# Redesigning a minibinder for a cold-shock-type domain

The target is a CSD domain-containing protein from *Kutzneria*.

Target sequence: MAEGTVTWWHGGKGYGFVCPDGGGPDLTVYFTQLRDGLTKLVQGDRVSYELVTTSKGPLVVNVRTAVDHERK

Starting binder: SDEEEFVRALGSEEKARNFLLNMYLILGGEISPEEFAKELVKILGKSHAIILAAILSKKYGNVSSEEEAIEVLAKVTEEILKEQ

In silico complex, binder last:
């Protein structure tokens, strides 16, 4: 389980980017991986997600709102 | 604008290449670069696909159409996969 910050999201197309807390390049998030009733993200949102290791690199799945954050 | 935000979010050729690889994996990672490029253009829409291809096209020239974007995206995807 990893956490990061949404750097950009396109609601109409359903994809965006997350900057991992642990470093490394931005990760792409697609709407099909949003969980817990989420249908979109907002720039600045804190999220948690899982990384699945594939032979060609990491894949982000199961994106949720990070538990301790509230947006104002 | 929407386009300006997308350019800013990608930021660099390196980030754009990572985005391309990430999307390839999201779509299953088993299709040809050409098939992937066509599908990616459908997901991004013409304007974002052209922007992405333009960022990636430093050695391929200008990108001004969906068809040119598909060509660049397929070529760069193929390059990235060979680097793995």
């Amino acid at each position: 389980m990893a956490e990061g910050t949404v750097t950009w999201w396109h609601g109409g197309k359903g994809y965006g980017f997350v900057c991992p807390d642990g470093g490394g390049p931005d990760l792409t998030v697609y709407f099909t991986q949003l969980r817990d009733g989420l249908t979109k993200l907002v720039q600045g949102d804190r999220v948690s997600y899982e990384l699945v290791t594939t032979s060609k690199g990491p894949l982000v799945v199961n994106v949720r709102t990070a538990v301790d954050h509230e947006r104002k | 604008s929407d386009e300006e935000e997308f350019v800013r979010a990608l930021g660099s050729e390196e980030k754009a290449r990572n985005f391309l690889l990430n999307m390839y994996l999201i779509l299953g990672g088993e299709i040809s670069p050409e098939e992937f490029a066509k599908e990616l253009v459908k997901i991004l829409g013409k304007s974002h696909a052209i922007i992405l291809a333009a960022i990636l096209s430093k050695k391929y020239g200008n990108v001004s159409s969906e068809e040119e974007a598909i060509e660049v995206l397929a070529k760069v995807t193929e390059e990235i996969l060979k680097e793995q």

Every structure here is a computed model, and every effect on binding is a computer's estimate of the interface, not a laboratory result.

## A9Q

What happens when the small A9, on the binder's first helix, becomes a glutamine? The replacement is predicted to be advantageous, so it joins the reference. A9 sits against the target's W8 and F17, and Q9 stays there with a longer side chain. Nearby, the binder's E5 gains a hydrogen bond to W8, while F6 loses its contact with W8 and H48 its hydrogen bond to Y15. The extra reach of glutamine over two broad aromatic rings may explain the gain.

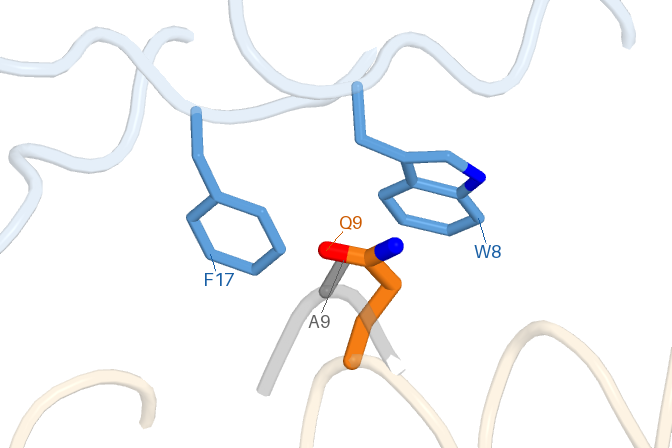
A9Q beside target residues W8 and F17, with the old side chain in gray, the new one in orange and the target in blue. Dashes in these pictures mark polar contacts in a single prediction; the discussion ignores those that don't recur across predictions.

## F6E

Can F6, an aromatic residue on the first helix, give way to a negatively charged glutamate? This candidate is predicted to be damaging, and the reference stands. F6 rests against the target's Y15. E6 touches W8 and Y15, with a salt bridge to K13 and a hydrogen bond to Y15, but the binder's D2 and E5 lose their hydrogen bonds to H10 and W8. The new charge pairing probably doesn't repay those losses and the missing aromatic surface.

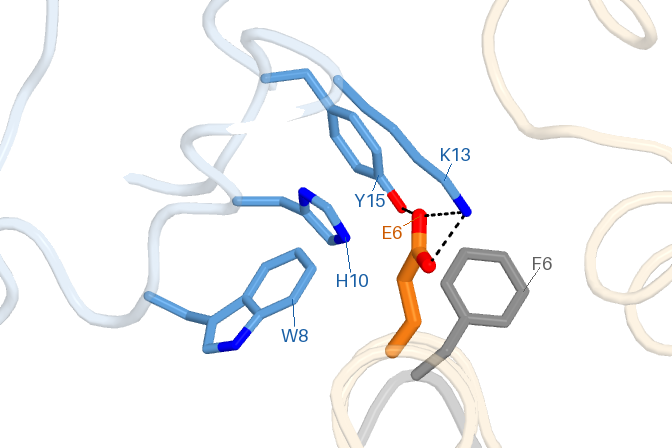
F6E with target residues W8, H10, K13 and Y15.

## L44R

What if L44, on the third helix, becomes a long, positively charged arginine? The replacement is predicted to be severely damaging and is dropped. The leucine's side chain lies against the target's Y15, while its backbone hydrogen-bonds to K13. With R44, the model no longer places the binder dependably, so there are no new contacts to read. Putting a positive charge near K13 is a likely source of trouble.

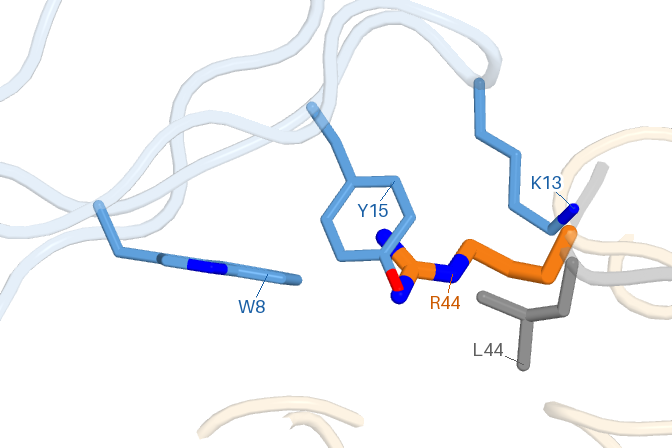
L44R laid onto the earlier design's pose, with target residues W8, K13 and Y15.

## N22H

How does histidine compare with asparagine at position 22, on the second helix? It is predicted to be advantageous, and H22 enters the reference. N22 already contacts the target's T28 and hydrogen-bonds to both its backbone and its side chain. H22 keeps all of that and adds contact with L27, though the binder's N18 loses a hydrogen bond to the backbone of D26. A larger ring that is still polar plausibly covers more surface without giving up the hydrogen bonds.

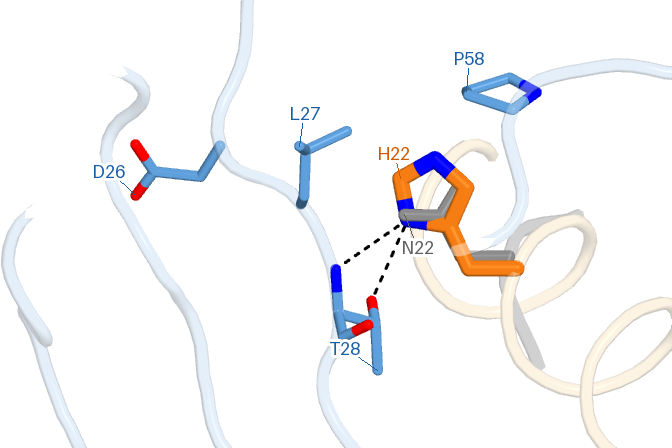
N22H with target residues D26, L27, T28 and P58.

## Q9H, H22N, I51A and A54K

Do a histidine at position 9 and a return to asparagine at 22 work alongside I51A and A54K on the fourth helix? Together they are predicted to be damaging, so the reference keeps its residues. H9 gains contact with the target's T7 and F17 while holding W8, but N22 gives up L27 and one of its hydrogen bonds to T28. Positions 51 and 54 have no steady target contact before or after. Losing the larger ring at 22 may contribute, though the bundle can't isolate it.

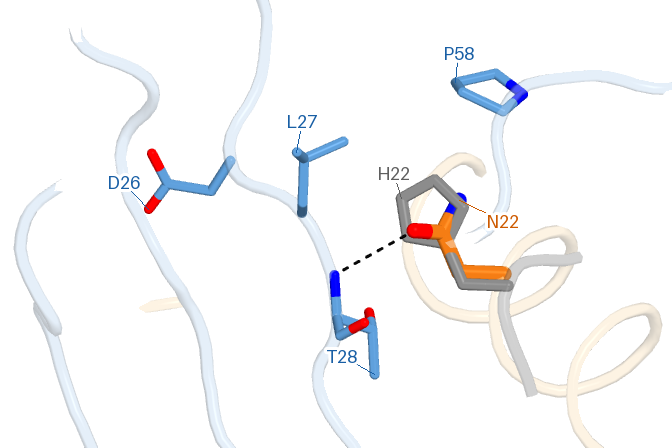
H22N with target residues D26, L27, T28 and P58.

## L44W

Would a large aromatic tryptophan suit position 44? It is predicted to be severely damaging, and L44 stays. W44 keeps the backbone hydrogen bond to the target's K13 and the contact with Y15, and even adds side-chain contact with K13. Elsewhere, however, the binder's I26 loses L59 and I43 loses Y30. The likeliest reading is that tryptophan is too bulky here and disturbs its neighbors' fit.

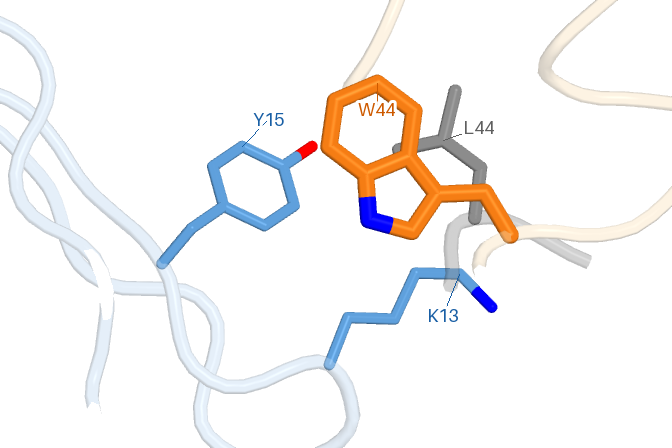
L44W with target residues K13 and Y15.

## L10F, H22N, E39K and H48E

What comes of a larger ring at position 10, asparagine at 22, and charge changes at 39 and 48? The combination is predicted to be damaging and is not carried forward. F10 still meets the target's F17, and E48 forms a salt bridge with K13 where H48 had only packed. But N22 loses L27 and its hydrogen bond to the backbone of T28, and the binder's D2 and E5 lose theirs to H10 and W8. Residue 39 has no steady target contact. The lost polar contacts may outweigh the new salt bridge, with no single replacement to blame.

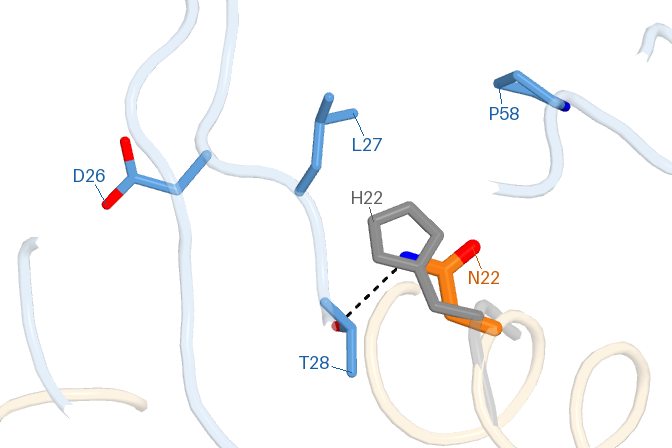
H22N with target residues D26, L27, T28 and P58.

## L25G

How much depends on the side chain of L25, on the second helix? Removing it with glycine is predicted to be severely damaging, and the reference is unchanged. L25 nestles against the target's K56 and G57, whereas G25 has only a faint contact with L59. The binder's Y24 picks up K56, but Q84 loses it and E5 loses its hydrogen bond to W8. Glycine leaves no greasy side chain to fill the space, which probably accounts for much of the harm.

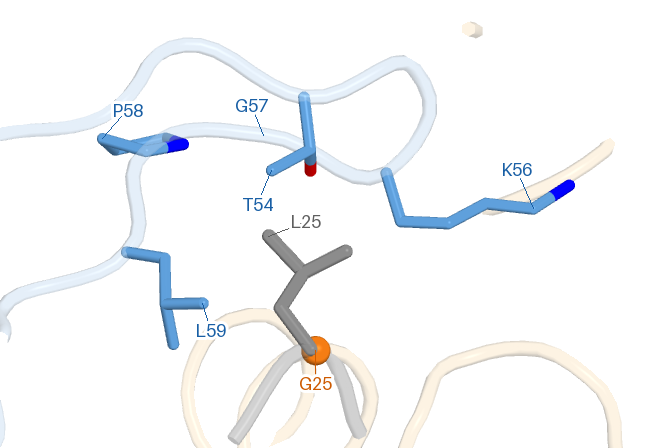
L25G with target residues T54, K56, G57, P58 and L59.

## F19Y

Does F19, on the second helix, have room for the extra hydroxyl of tyrosine? This small replacement is predicted to be severely damaging, so F19 remains. Both versions touch the target's Y15, F17 and T28, and the listed contacts therefore don't explain the drop. One possibility is that the added polar group is poorly accommodated in this mostly aromatic setting.

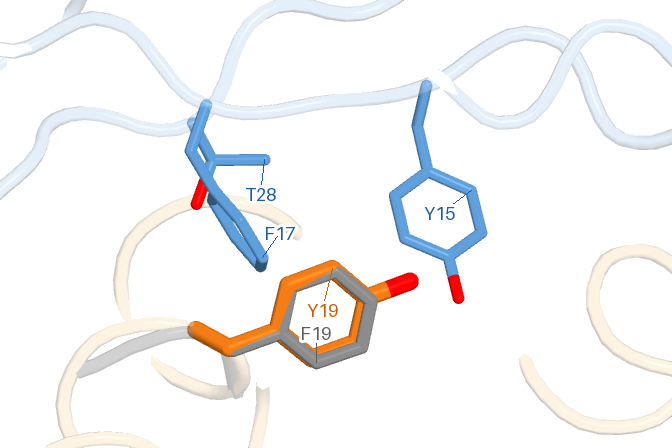
F19Y with target residues Y15, F17 and T28.

## E5P, L10A, K15E and L25H

Can the binder absorb replacements at 5, 10, 15 and 25 all at once? The candidate is predicted to be severely damaging and is set aside. In the reference, E5 hydrogen-bonds to the target's W8, L10 covers F17, K15 lightly meets D26, and L25 sits on K56 and G57. The altered binder has no reliable modelled placement, so its own contacts can't be read. K15E would set one negative charge near another, a plausible contributor among several.

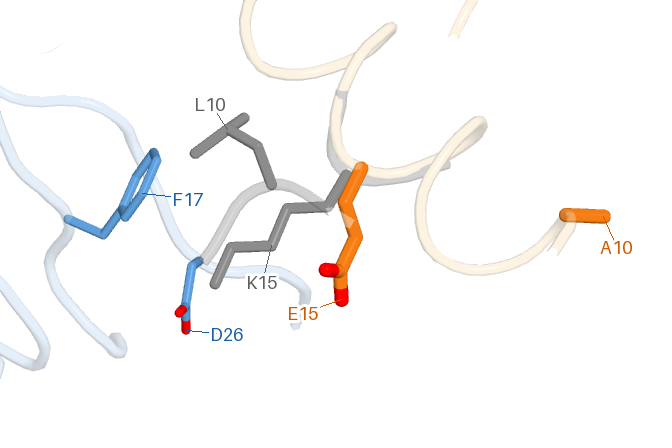
K15E and L10A laid onto the earlier design's pose, with target residues F17 and D26.

## E5K, K15E, L25E and L81R

What if charges are reversed at 5 and 15 while leucines 25 and 81 become charged? The prediction is again severely damaging, and none of the four is kept. L25 and L81, on the second and fifth helices, both meet the target's K56. Once more the model finds no dependable placement. R81 would bring positive charge toward a lysine, and E15 negative charge toward D26; either might hurt, but their shares can't be separated.

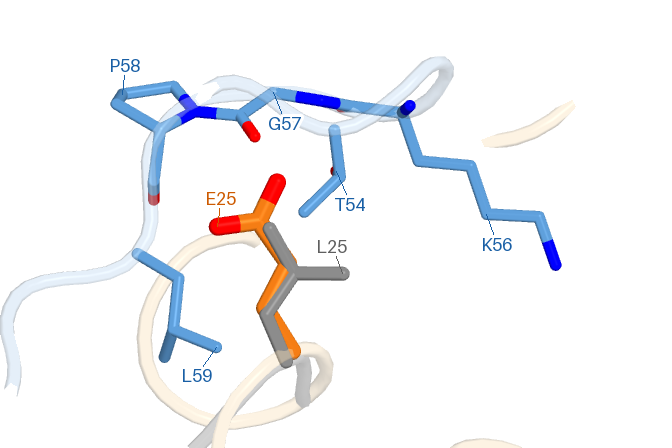
L25E laid onto the earlier design's pose, with target residues T54, K56, G57, P58 and L59.

## D2E, E5K, K15L and H48Q

Can the polar residues around the edge of the interface be exchanged together? They are predicted to be severely damaging as a set, and the reference holds. E2 touches the target's H10 but lacks D2's hydrogen bond; K5 still covers W8 but lacks E5's. L15 loses the light contact with D26, and the binder's I26 drops T28. Q48 does gain hydrogen bonds to K13 and Y15. A net loss of well-matched polar contacts is a reasonable, though unisolated, explanation.

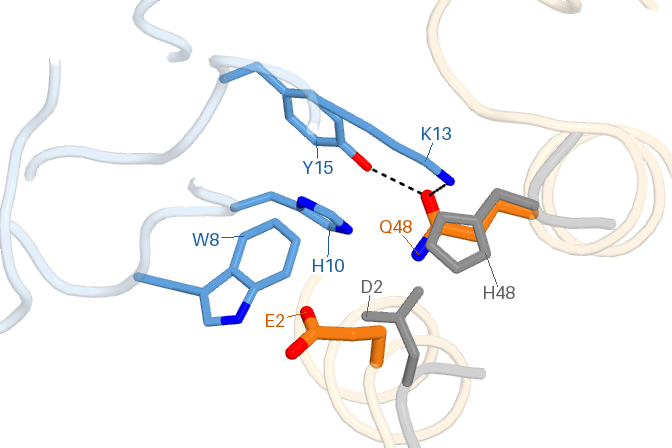
H48Q and D2E with target residues W8, H10, K13 and Y15.

## E5R, F19H, Y24Q and Q84N

What happens when aromatic residues 19 and 24 become more polar, alongside E5R and Q84N? This candidate is predicted to be severely damaging and goes no further. F19 contacts the target's Y15, F17 and T28, while Y24 and Q84 meet K56, Y24 only lightly. The changed binder has no trustworthy modelled placement. Trading phenylalanine for the more polar histidine at 19 may weaken the greasy contact, but the other replacements could matter too.

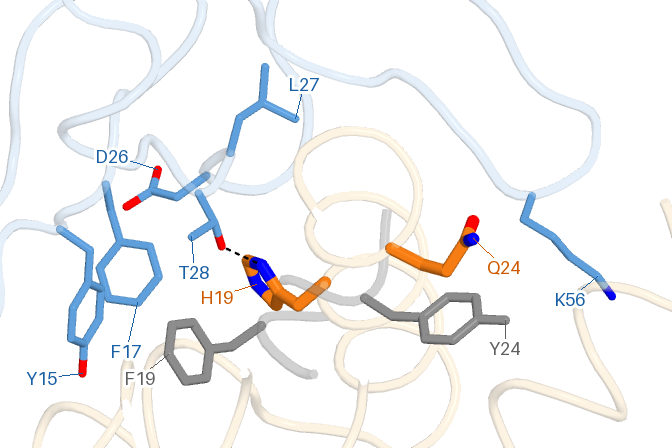
F19H and Y24Q with target residues Y15, F17, D26, L27, T28 and K56.

## D2N

Does D2, near the start of the first helix, need its negative charge? Neutral asparagine is predicted to be damaging, so D2 stays. The aspartate hydrogen-bonds to the target's H10; N2 keeps only a slight contact with it. The binder's Q9 gains F17, while H48 loses K13. The missing charge beside a histidine, which can itself carry positive charge, is a plausible cause.

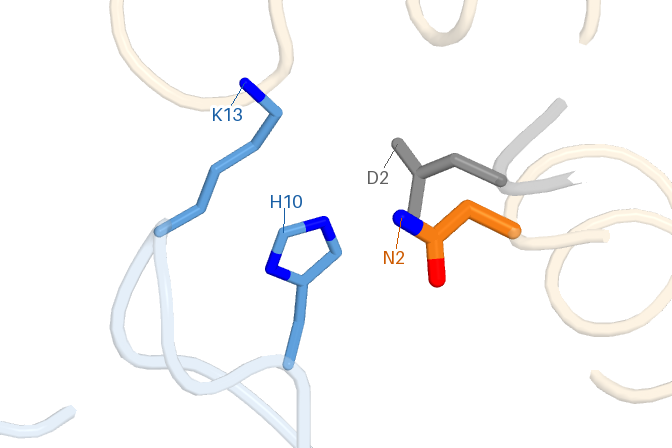
D2N with target residues H10 and K13.

## E5P

Can proline stand in for E5 on the first helix? It is predicted to be damaging, and E5 is retained. P5 still lies against the target's W8 but can't make the glutamate's side-chain hydrogen bond. The binder's F6 gains W8 and Q9 gains F17, while H48 loses K13. The lost hydrogen bond is the simplest explanation.

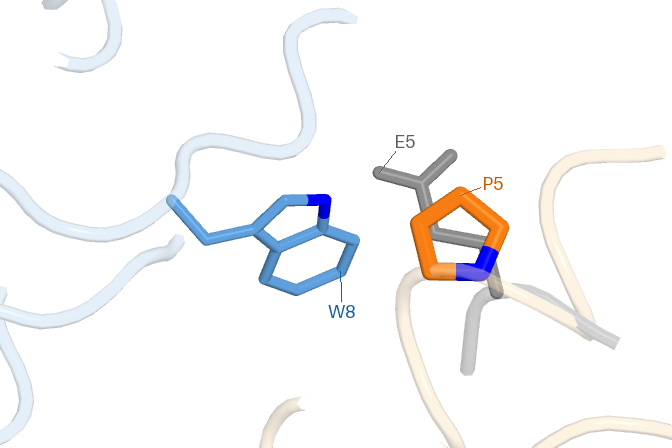
E5P with target residue W8.

## Q9E, L10Q, H22L and L25K

What if positions 9, 10, 22 and 25 swap their chemical character together? The result is predicted to be severely damaging, and the reference survives intact. In it, Q9 meets the target's W8, L10 meets F17, H22 bonds with T28, and L25 covers K56 and G57. No dependable placement emerges for the altered binder. Leucine at 22 can't form the histidine's side-chain hydrogen bonds, and K25 would face K56 with like charge; both are possible causes.

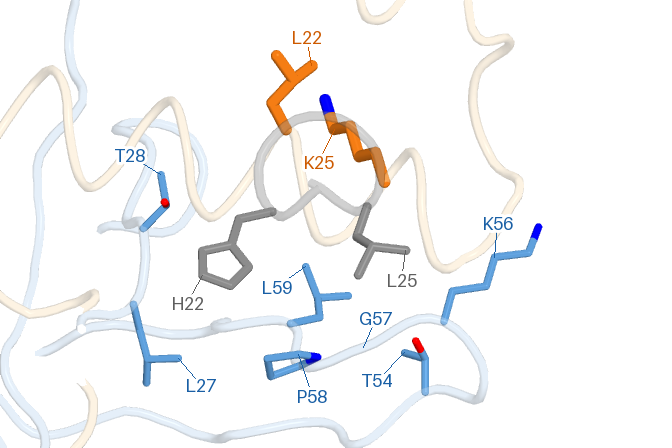
H22L and L25K laid onto the earlier design's pose, with target residues L27, T28, T54, K56, G57, P58 and L59.

## K15R, E34K, S47K and I55V

How does an arginine at position 15 fare alongside E34K, S47K and I55V? The group is predicted to be strongly advantageous, and all four replacements join the reference. K15 only grazes the target's D26, whereas R15 packs against it and forms a salt bridge. Positions 34, 47 and 55 have no steady target contact in either version. The new pairing of opposite charges is a plausible source of the gain, but the other three were never separated from it.

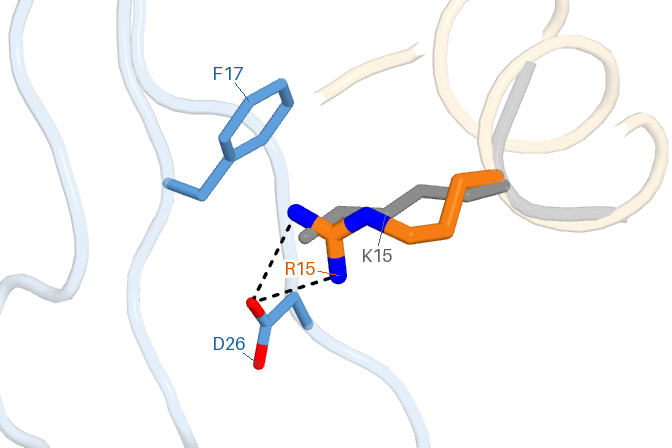
K15R with target residues F17 and D26.

## R15Q, Y24F, I43V and L44E

Can the reference take a neutral residue at 15 and a negative one at 44, with Y24F and I43V? This candidate is predicted to be severely damaging, and R15 and its companions stay. Q15 loses the target's D26. E44 gains a salt bridge with K13 and a hydrogen bond to Y15, but V43 shifts from Y30 to Y15, D2 loses H10, and L10 loses F17. The lost salt bridge at 15 may contribute, with the shares unresolved.

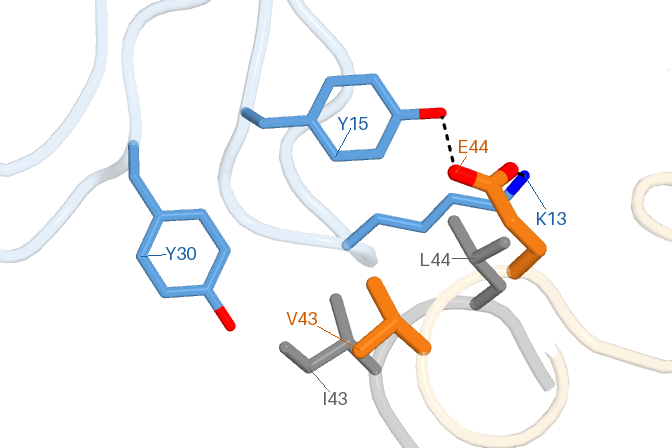
L44E and I43V with target residues K13, Y15 and Y30.

## I31S

Does a polar serine matter at I31, in a loop away from the target? It is predicted to be tolerated, with essentially no change, so the reference keeps I31. Neither residue has steady target contact. Elsewhere, the binder's F6 gains W8 and Y15 and H48 gains a hydrogen bond to Y15, while E5 loses its hydrogen bond to W8 and L10 loses F17. These shifts may roughly cancel.

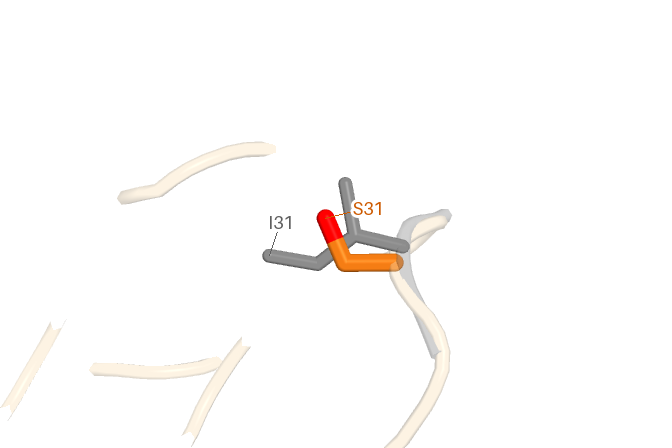
I31S, with no target residue close enough to be drawn.

## The final design

The last reference is the best design overall, predicted to be strongly advantageous over the start. It carries A9Q, K15R, N22H, E34K, S47K and I55V.

Final binder: SDEEEFVRQLGSEERARNFLLHMYLILGGEISPKEFAKELVKILGKKHAIILAAVLSKKYGNVSSEEEAIEVLAKVTEEILKEQ

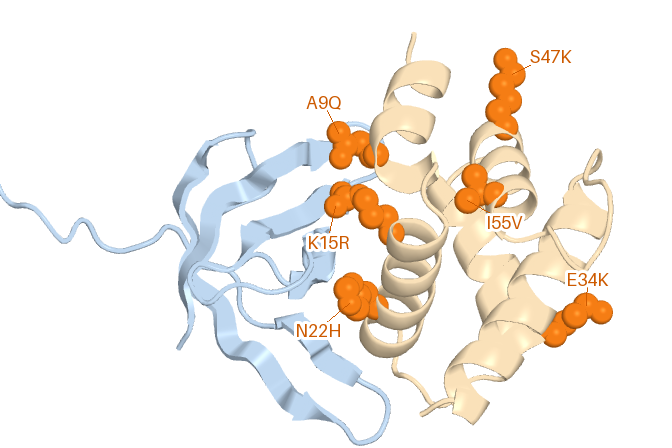
The whole final complex, with the target in pale blue, the binder in pale orange and the side chains that differ from the start as orange spheres.

## What this target wants from a binder

The predictions favor a greasy center with matched polar contacts around it. Position 19 wants phenylalanine against the target's Y15, F17 and T28; even tyrosine is predicted to be damaging. Position 25 needs a greasy side chain over K56 and G57, since glycine alone is strongly disfavored. Leucine suits position 44: arginine and tryptophan each fail in prediction, and glutamate fared badly within a bundle despite its salt bridge.

Around that center, D2 and E5 are best kept for their hydrogen bonds to H10 and W8, and F6 is preferred to glutamate. Glutamine at 9 is favored over alanine, and histidine at 22 over asparagine, for reach combined with polarity. Arginine at 15 looks promising opposite D26, though its benefit was only seen in company.

What to avoid is positive charge pointed at K13 or K56, negative charge near D26, and extra bulk at 44. A new salt bridge is no guarantee either: those gained with K13 all came in candidates predicted to be worse.